Researcher: The target is a Bacillus phage portal protein, possibly a single domain of it: MTVIKVNLEETVQEFEIGGKVYRLAYDDESLGRYLRRMRAFYRSSVDATNKKFDEMTEAEQDEMTAKALKEAEEIMDTFFGEGSFHPIYEACGKSMQNLYNVIEAVGEFLEDKASKVKAEKRASYVNRK
The starting minibinder is: MSSIDNLVFLLLPAISIASRFANLLEEYEDDDEDGDGEYRLASARRRSRRIIRRLFRFLRRRR

Computed backbone of the complex, before any changes:
């Protein structure tokens, strides 16, 4: 009797940020949470670009800054687990730009995995003939 | 940099990053369907480029 070995990849990726290791799960349920969060972030970001920046009061500017920081916190905690934002933000030197670079790295990883899944799906479909 | 300039400067990468995930969502959702995914992806990409150009123009006008 022949045993067919099926190669199974783990669905967890480690990211090193500021000398500390964080784990990103990319099972189907986790991916769904990330994509829903980022869809909300996109909508919020687009809405922010519709503001008349020249007419914003200081209070409105502070509110927009606080909202951006809160959204980044929600993204970090969604990606890496509750409580992850603060140590990552500190490691980023409290720079929103550096924080966005972390989000970009996650996005690049997920995009790469999505491309591999599509290629494997197509190969499986062809082999079914 | 003024507070407004900082906000606009942060929006550029935010739109770019969110647009990358939006493109990922559309590719993931529409593998099997004809037409609609391509239109949504093209629309999101065009919208994001338009927004980014507008933000660069705003920053440039402030010198």
């Amino acid at each position: 009797m022949t045993v067919i070995k099926v190669n199974l990849e783990e669905t967890v990726q480690e990211f090193e940020i500021g000398g500390k290791v964080y784990r990103l799960a990319y099972d189907d349920e986790s991916l769904g949470r990330y994509l829903r969060r980022m869809r909300a972030f996109y909508r919020s970001s687009v809405d922010a670009t519709n503001k008349k920046f020249d007419e914003m009061t200081e209070a409105e500017q502070d509110e927009m800054t606080a909202k951006a920081l809160k959204e980044a916190e929600e993204i970090m905690d969604t990606f890496f687990g509750e409580g992850s934002f603060h140590p990552i933000y500190e490691a980023c030197g409290k720079s929103m730009q550096n924080l966005y670079n972390v989000i970009e790295a996650v996005g690049e990883f997920l995009e790469d995995k999505a491309s591999k899944v599509k290629a494997e799906k197509r190969a499986s479909y062809v082999n079914r003939k | 940099m003024s507070s407004i300039d900082n906000l606009v400067f942060l929006l550029l990468p935010a739109i770019s990053i969110a647009s990358r995930f939006a493109n990922l969502l559309e590719e993931y959702e529409d593998d099997d369907e004809d037409g609609d995914g391509e239109y949504r992806l093209a629309s999101a990409r065009r919208r994001s480029r338009r927004i980014i150009r507008r933000l660069f123009r705003f920053l440039r006008r402030r010198r």

Modeller: All structures and binding outcomes here are computed predictions, not laboratory measurements.

Researcher: Does binding go down after I4→V, in the binder's first helix?

Modeller: No, predicted binding stays level. Valine is a carbon shorter but still reaches target F53 and Q61. The starting design remains the template, the best so far, on which each round builds.

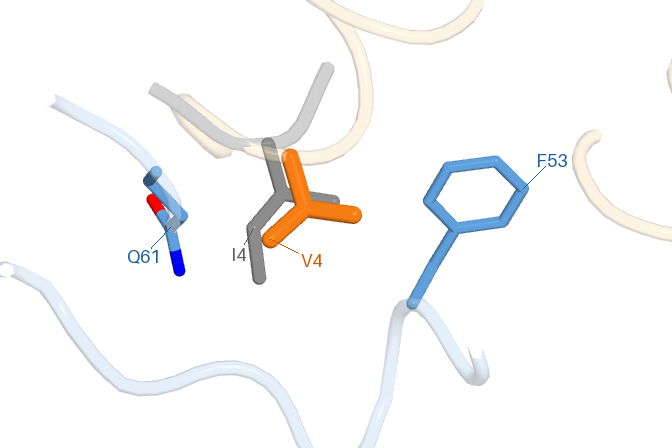
I4→V beside target F53 and Q61, with the old side chain gray, the new one orange and target residues blue. These views use one predicted model apiece and draw its polar contacts as dashes; some don't hold up in repeat predictions, and the text doesn't count them.

Researcher: What's the verdict on L7→M?

Modeller: Neutral in the model, so it isn't kept. Leucine lies against target Q61, M64 and T65. The more flexible methionine trades T65 for M56, apparently an even exchange.

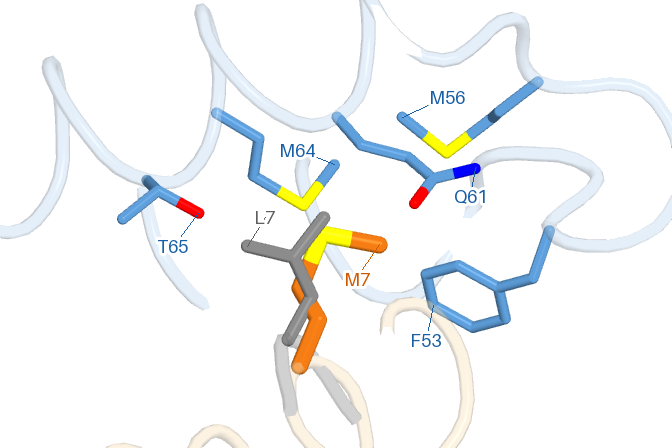
L7→M near target M56, Q61, M64 and T65.

Researcher: Are L7→I and E33→D together harmful or helpful?

Modeller: Neither, by prediction, and the template stands. Isoleucine keeps target Q61 and M64 but loses T65, so position 7 seems to accept various hydrophobic shapes. Loop residue 33 makes no lasting contact either way.

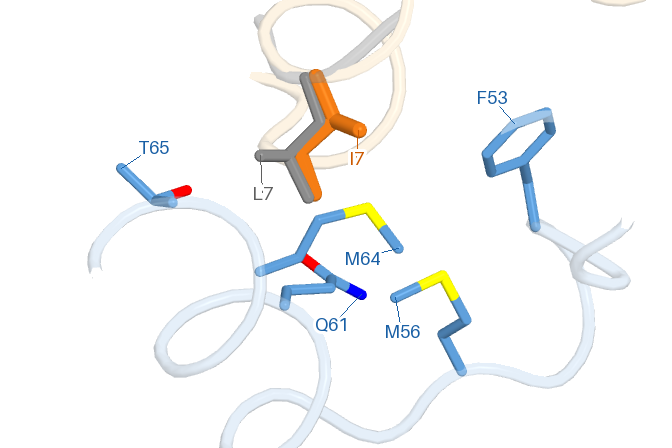
L7→I near target Q61, M64 and T65.

Researcher: Does binding drop with L24→I and D31→P?

Modeller: No, it's expected to hold, and neither is adopted. Further along the first helix, isoleucine keeps target L110 while exchanging L35 for G107 and E111. Position 31, in the loop, stays clear of the target.

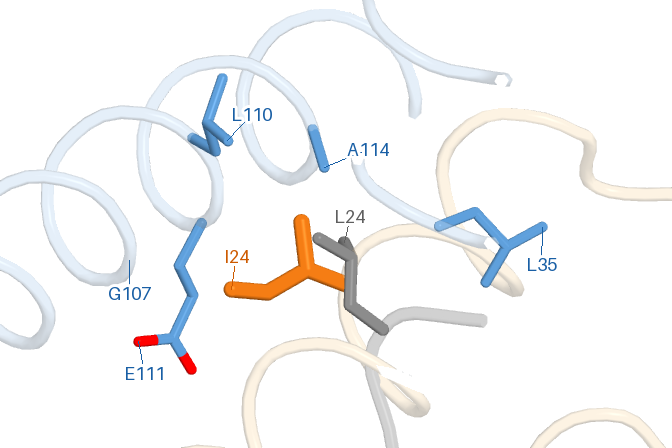
L24→I among target L35, G107, L110 and E111.

Researcher: How do S3→M and I17→N fare?

Modeller: Unfavourably: predicted binding weakens, and both are dropped. S3 only grazes target Q61, whereas I17 nestles against Y100, I103 and E104. Polar asparagine may suit that largely hydrophobic patch poorly, but the variant cannot be placed reliably, and neither replacement is isolated.

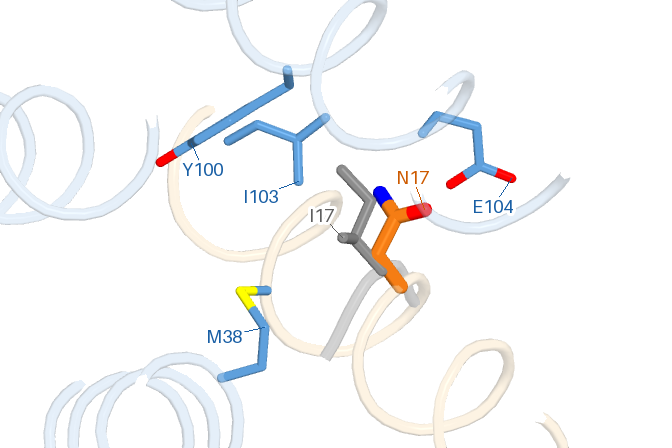
I17→N laid onto the template's pose, near target Y100, I103 and E104.

Researcher: Is I15→Y harmful or helpful?

Modeller: Harmful, the model suggests, so isoleucine stays. It fits against S45, V46 and T49 on a target helix. Tyrosine may be too bulky there, though the variant's position is too uncertain to tell.

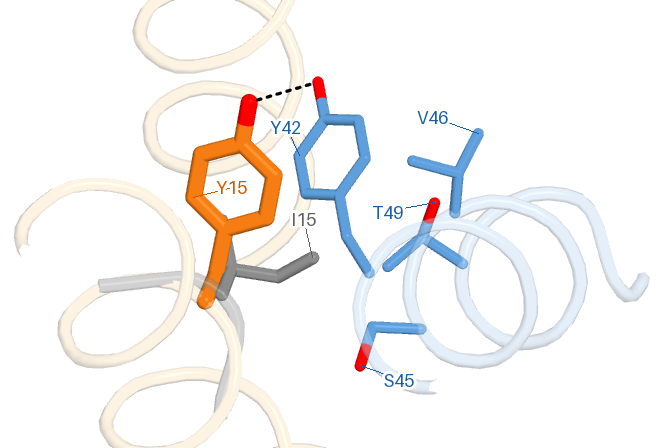
I15→Y beside target Y42, S45, V46 and T49.

Researcher: Does L25→Q lower binding?

Modeller: No, computed binding is about the same, and the template is unchanged. Leucine touches target L35 and R39, while glutamine retains L35. This spot seems to tolerate a polar side chain.

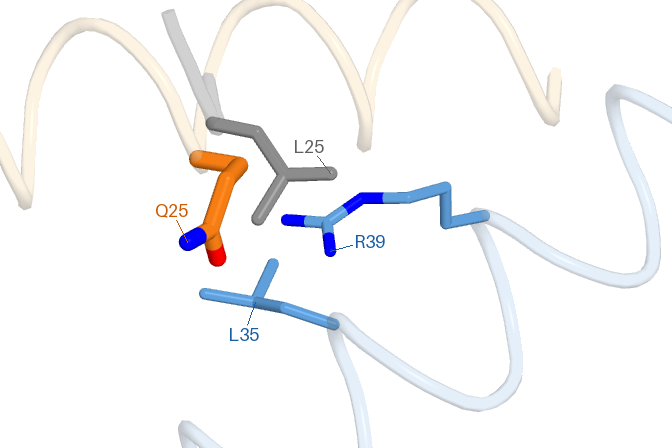
L25→Q beside target L35 and R39.

Researcher: What's the verdict on A22→I with R47→E?

Modeller: Favourable: predicted binding improves, and both enter the template. A22 has no steady partner, but isoleucine reaches target L35, M38, R39 and Y42. On the binder's second helix, R47 merely brushes target Y42, whereas glutamate rests against it and hydrogen-bonds to it, as binder S48's bond to it disappears. Filling empty space and adding a polar partner could both contribute.

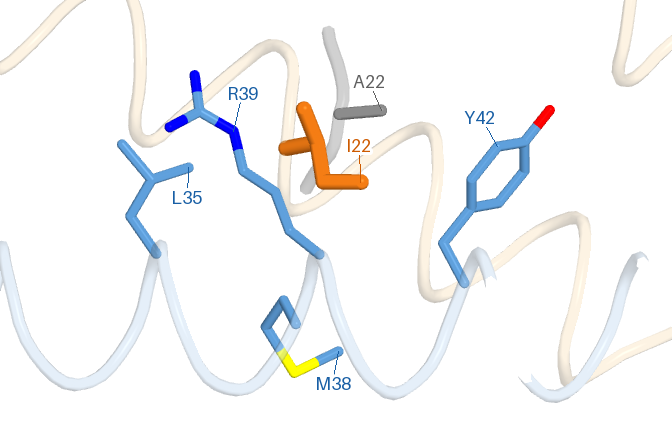
A22→I among target L35, M38, R39 and Y42.

Researcher: Is L24→T harmful or helpful?

Modeller: Helpful, according to the prediction, and it joins the template. Threonine touches target L110 and E111, just as leucine does in this template, so those contacts don't explain the gain. Elsewhere, binder A14 picks up target Y100 and binder R54 bonds to target N50, while other contacts lapse.

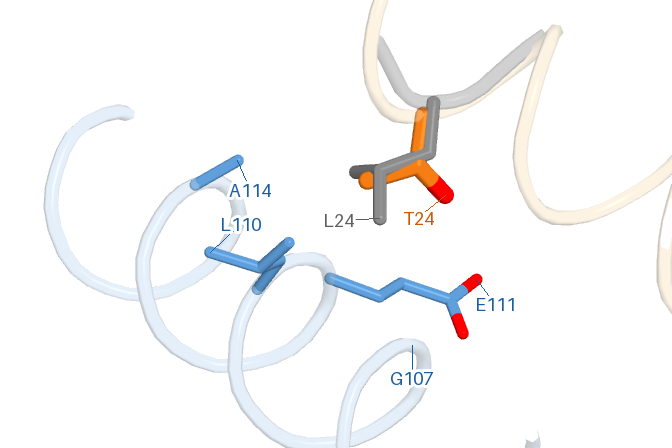
L24→T beside target L110 and E111.

Researcher: Does binding go down after F21→L and F58→A?

Modeller: Yes, it's predicted to fall, so the template stays. F21 spreads across target M38, F79, I103, V106, G107 and L110, of which leucine keeps only M38. On the second helix, alanine gives up F58's hold on target F53 and D54. Either loss of an aromatic ring could be responsible.

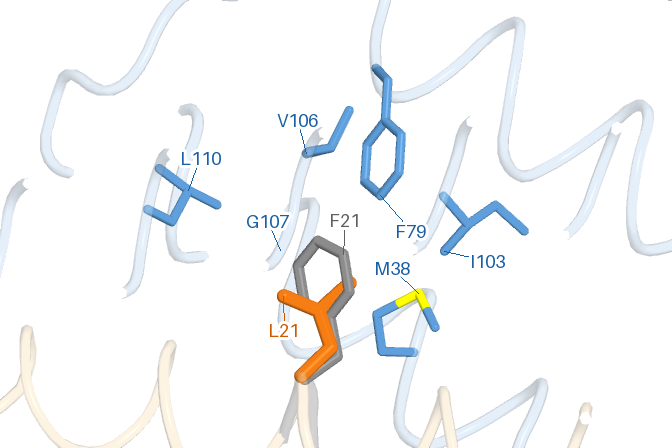
F21→L among target M38, F79, I103, V106, G107 and L110.

Researcher: And the verdict on I17→Y?

Modeller: Very unfavourable, with much weaker predicted binding, so it's discarded. Tyrosine keeps target Y100 and hydrogen-bonds to E104, but loses I103. Binder R20's salt bridge to E104 and A14's contact with Y100 also go. Considering asparagine too, this site probably prefers a compact hydrophobic residue.

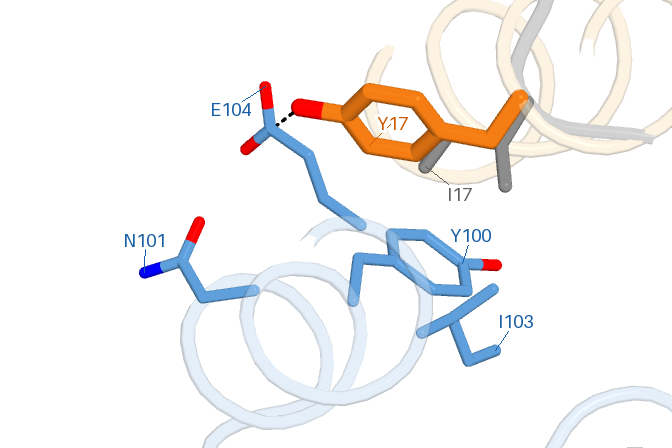
I17→Y near target Y100, I103 and E104.

Researcher: Do P13→R and S19→E harm or help?

Modeller: They help in the model, and both are carried forward. Proline simply leans on target Y100. Arginine does that too, while hydrogen-bonding to Q97 and N101 and forming a salt bridge with E104, which binder R20 relinquishes. Removing proline may also steady the helix. Position 19 loosens its contact with target Y42, making arginine the likelier contributor, though it isn't tested alone.

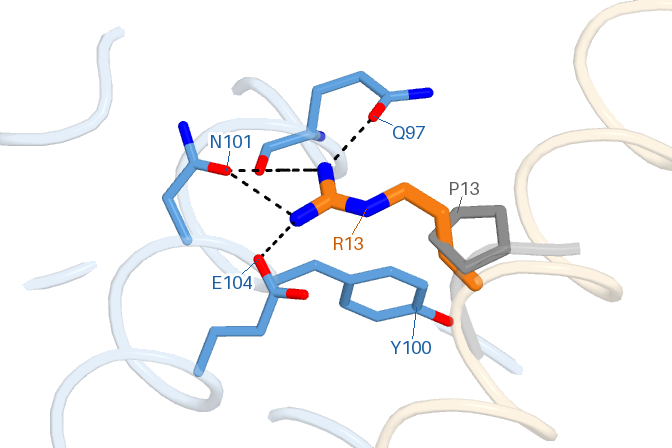
P13→R among target Q97, Y100, N101 and E104.

Researcher: Is binding weaker with R40→K and F58→H?

Modeller: Yes, the model has it weaker, and neither is kept. R40 sits near the like-charged target R39, and lysine makes no stable contact. Histidine at 58 keeps target F53 but loses D54. Both pairs that replace F58 fare worse, hinting that its large nonpolar ring matters.

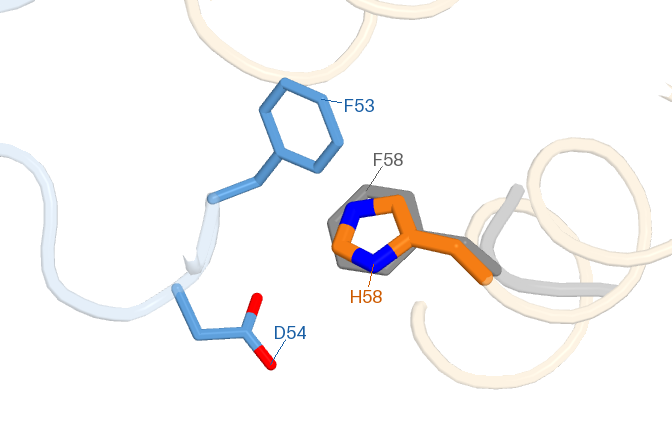
F58→H beside target F53 and D54.

Researcher: What's the verdict on A14→Y with R54→H?

Modeller: Strongly unfavourable: expected binding falls sharply, and the template stands. Alanine tucks against target F41 and Y100. Tyrosine adds S45 and a hydrogen bond to E71, but its bulk may crowd the interface, as binder I15 loses target V46. The shorter histidine also forfeits R54's hydrogen bonds to target T49. Either could be costly.

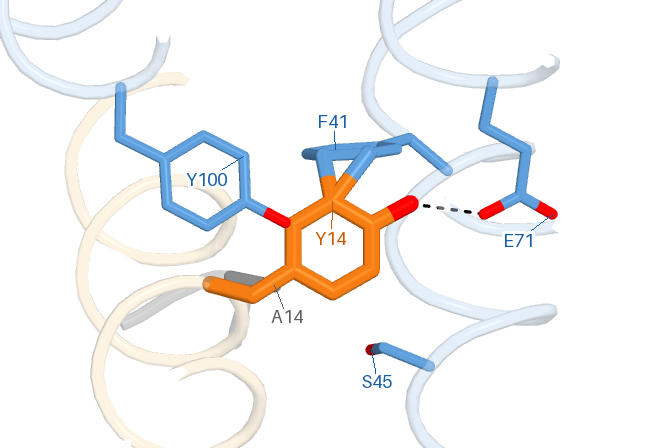
A14→Y among target F41, S45, E71 and Y100.

Researcher: Is F21→L harmful or helpful when paired with A44→L?

Modeller: The pair is predicted to help and becomes part of the template. L21 keeps only target M38 and G107. On the second helix, L44 settles against target Y42, which alanine hardly reaches, and binder Y28 gains target L110. So F21's broad contacts appear dispensable here, which points toward F58→A in the earlier decline, although the templates differ.

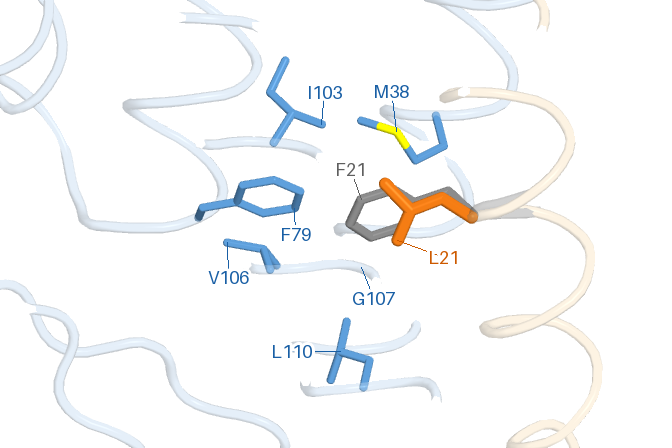
F21→L near target M38, F79, I103, V106, G107 and L110.

Researcher: Does binding go down after I4→V and E29→L?

Modeller: No, it stays level in the prediction, and neither is retained. Valine again keeps target F53 and Q61. In the loop, position 29 moves from target L35 to D28 and L31, while binder Y28 exchanges its contacts with target L110 and A114 for K113. The rearrangement brings no apparent advantage.

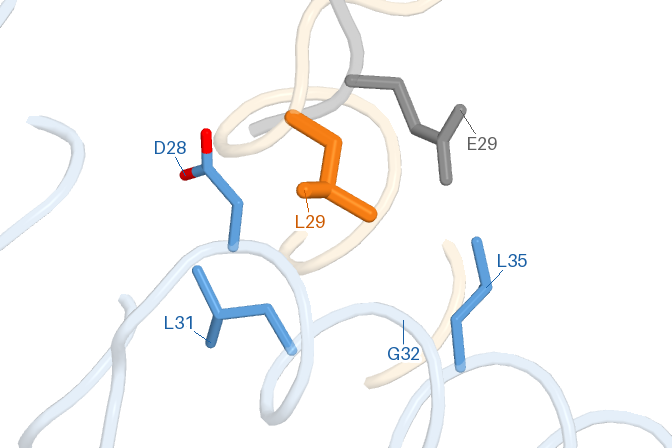
E29→L near target D28, L31 and L35.

Researcher: Which design is best overall?

Modeller: The one carrying P13→R, S19→E, F21→L, A22→I, L24→T, A44→L and R47→E. Its interface is confidently modelled, and its predicted binding is far better than the starting design's: MSSIDNLVFLLLRAISIAERLINTLEEYEDDDEDGDGEYRLASLRRESRRIIRRLFRFLRRRR

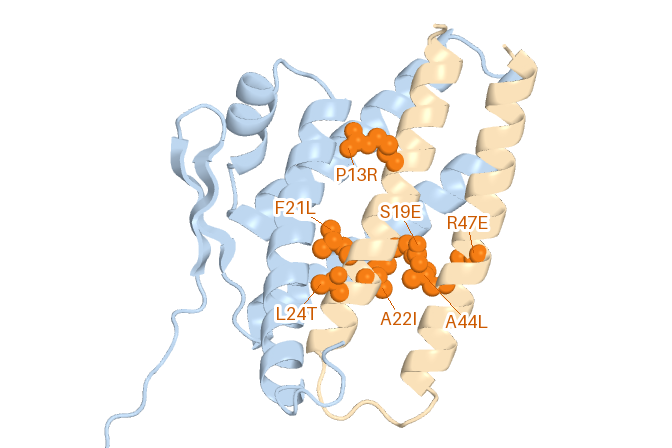
The final complex, with the target pale blue, the binder pale orange and side chains differing from the start as orange spheres.

Researcher: What does this target want from a binder?

Modeller: The predictions favour a long helix with closely fitting hydrophobic side chains, supported by a second helix. Binder I4, L7, L11 and F58 cover the region around target F53 and Q61. A14, I15 and I17 fit against target F41, V46, Y100 and I103. I22 and L21 meet target M38, and I22, L44 and E47 surround Y42.

Around that core, they favour polar groups with reach: binder R13 for target Q97, N101 and E104, E47 for Y42, and R54 for T49. Threonine is preferred at binder position 24, while 4, 7, 25 and the tested loop positions tolerate some variation.

They argue against tyrosine at 15 or 17 and, less certainly because the replacements are paired, against bulk at 14, asparagine at 17, or giving up R54 or F58. A new hydrogen bond does not appear to make up for disturbed packing.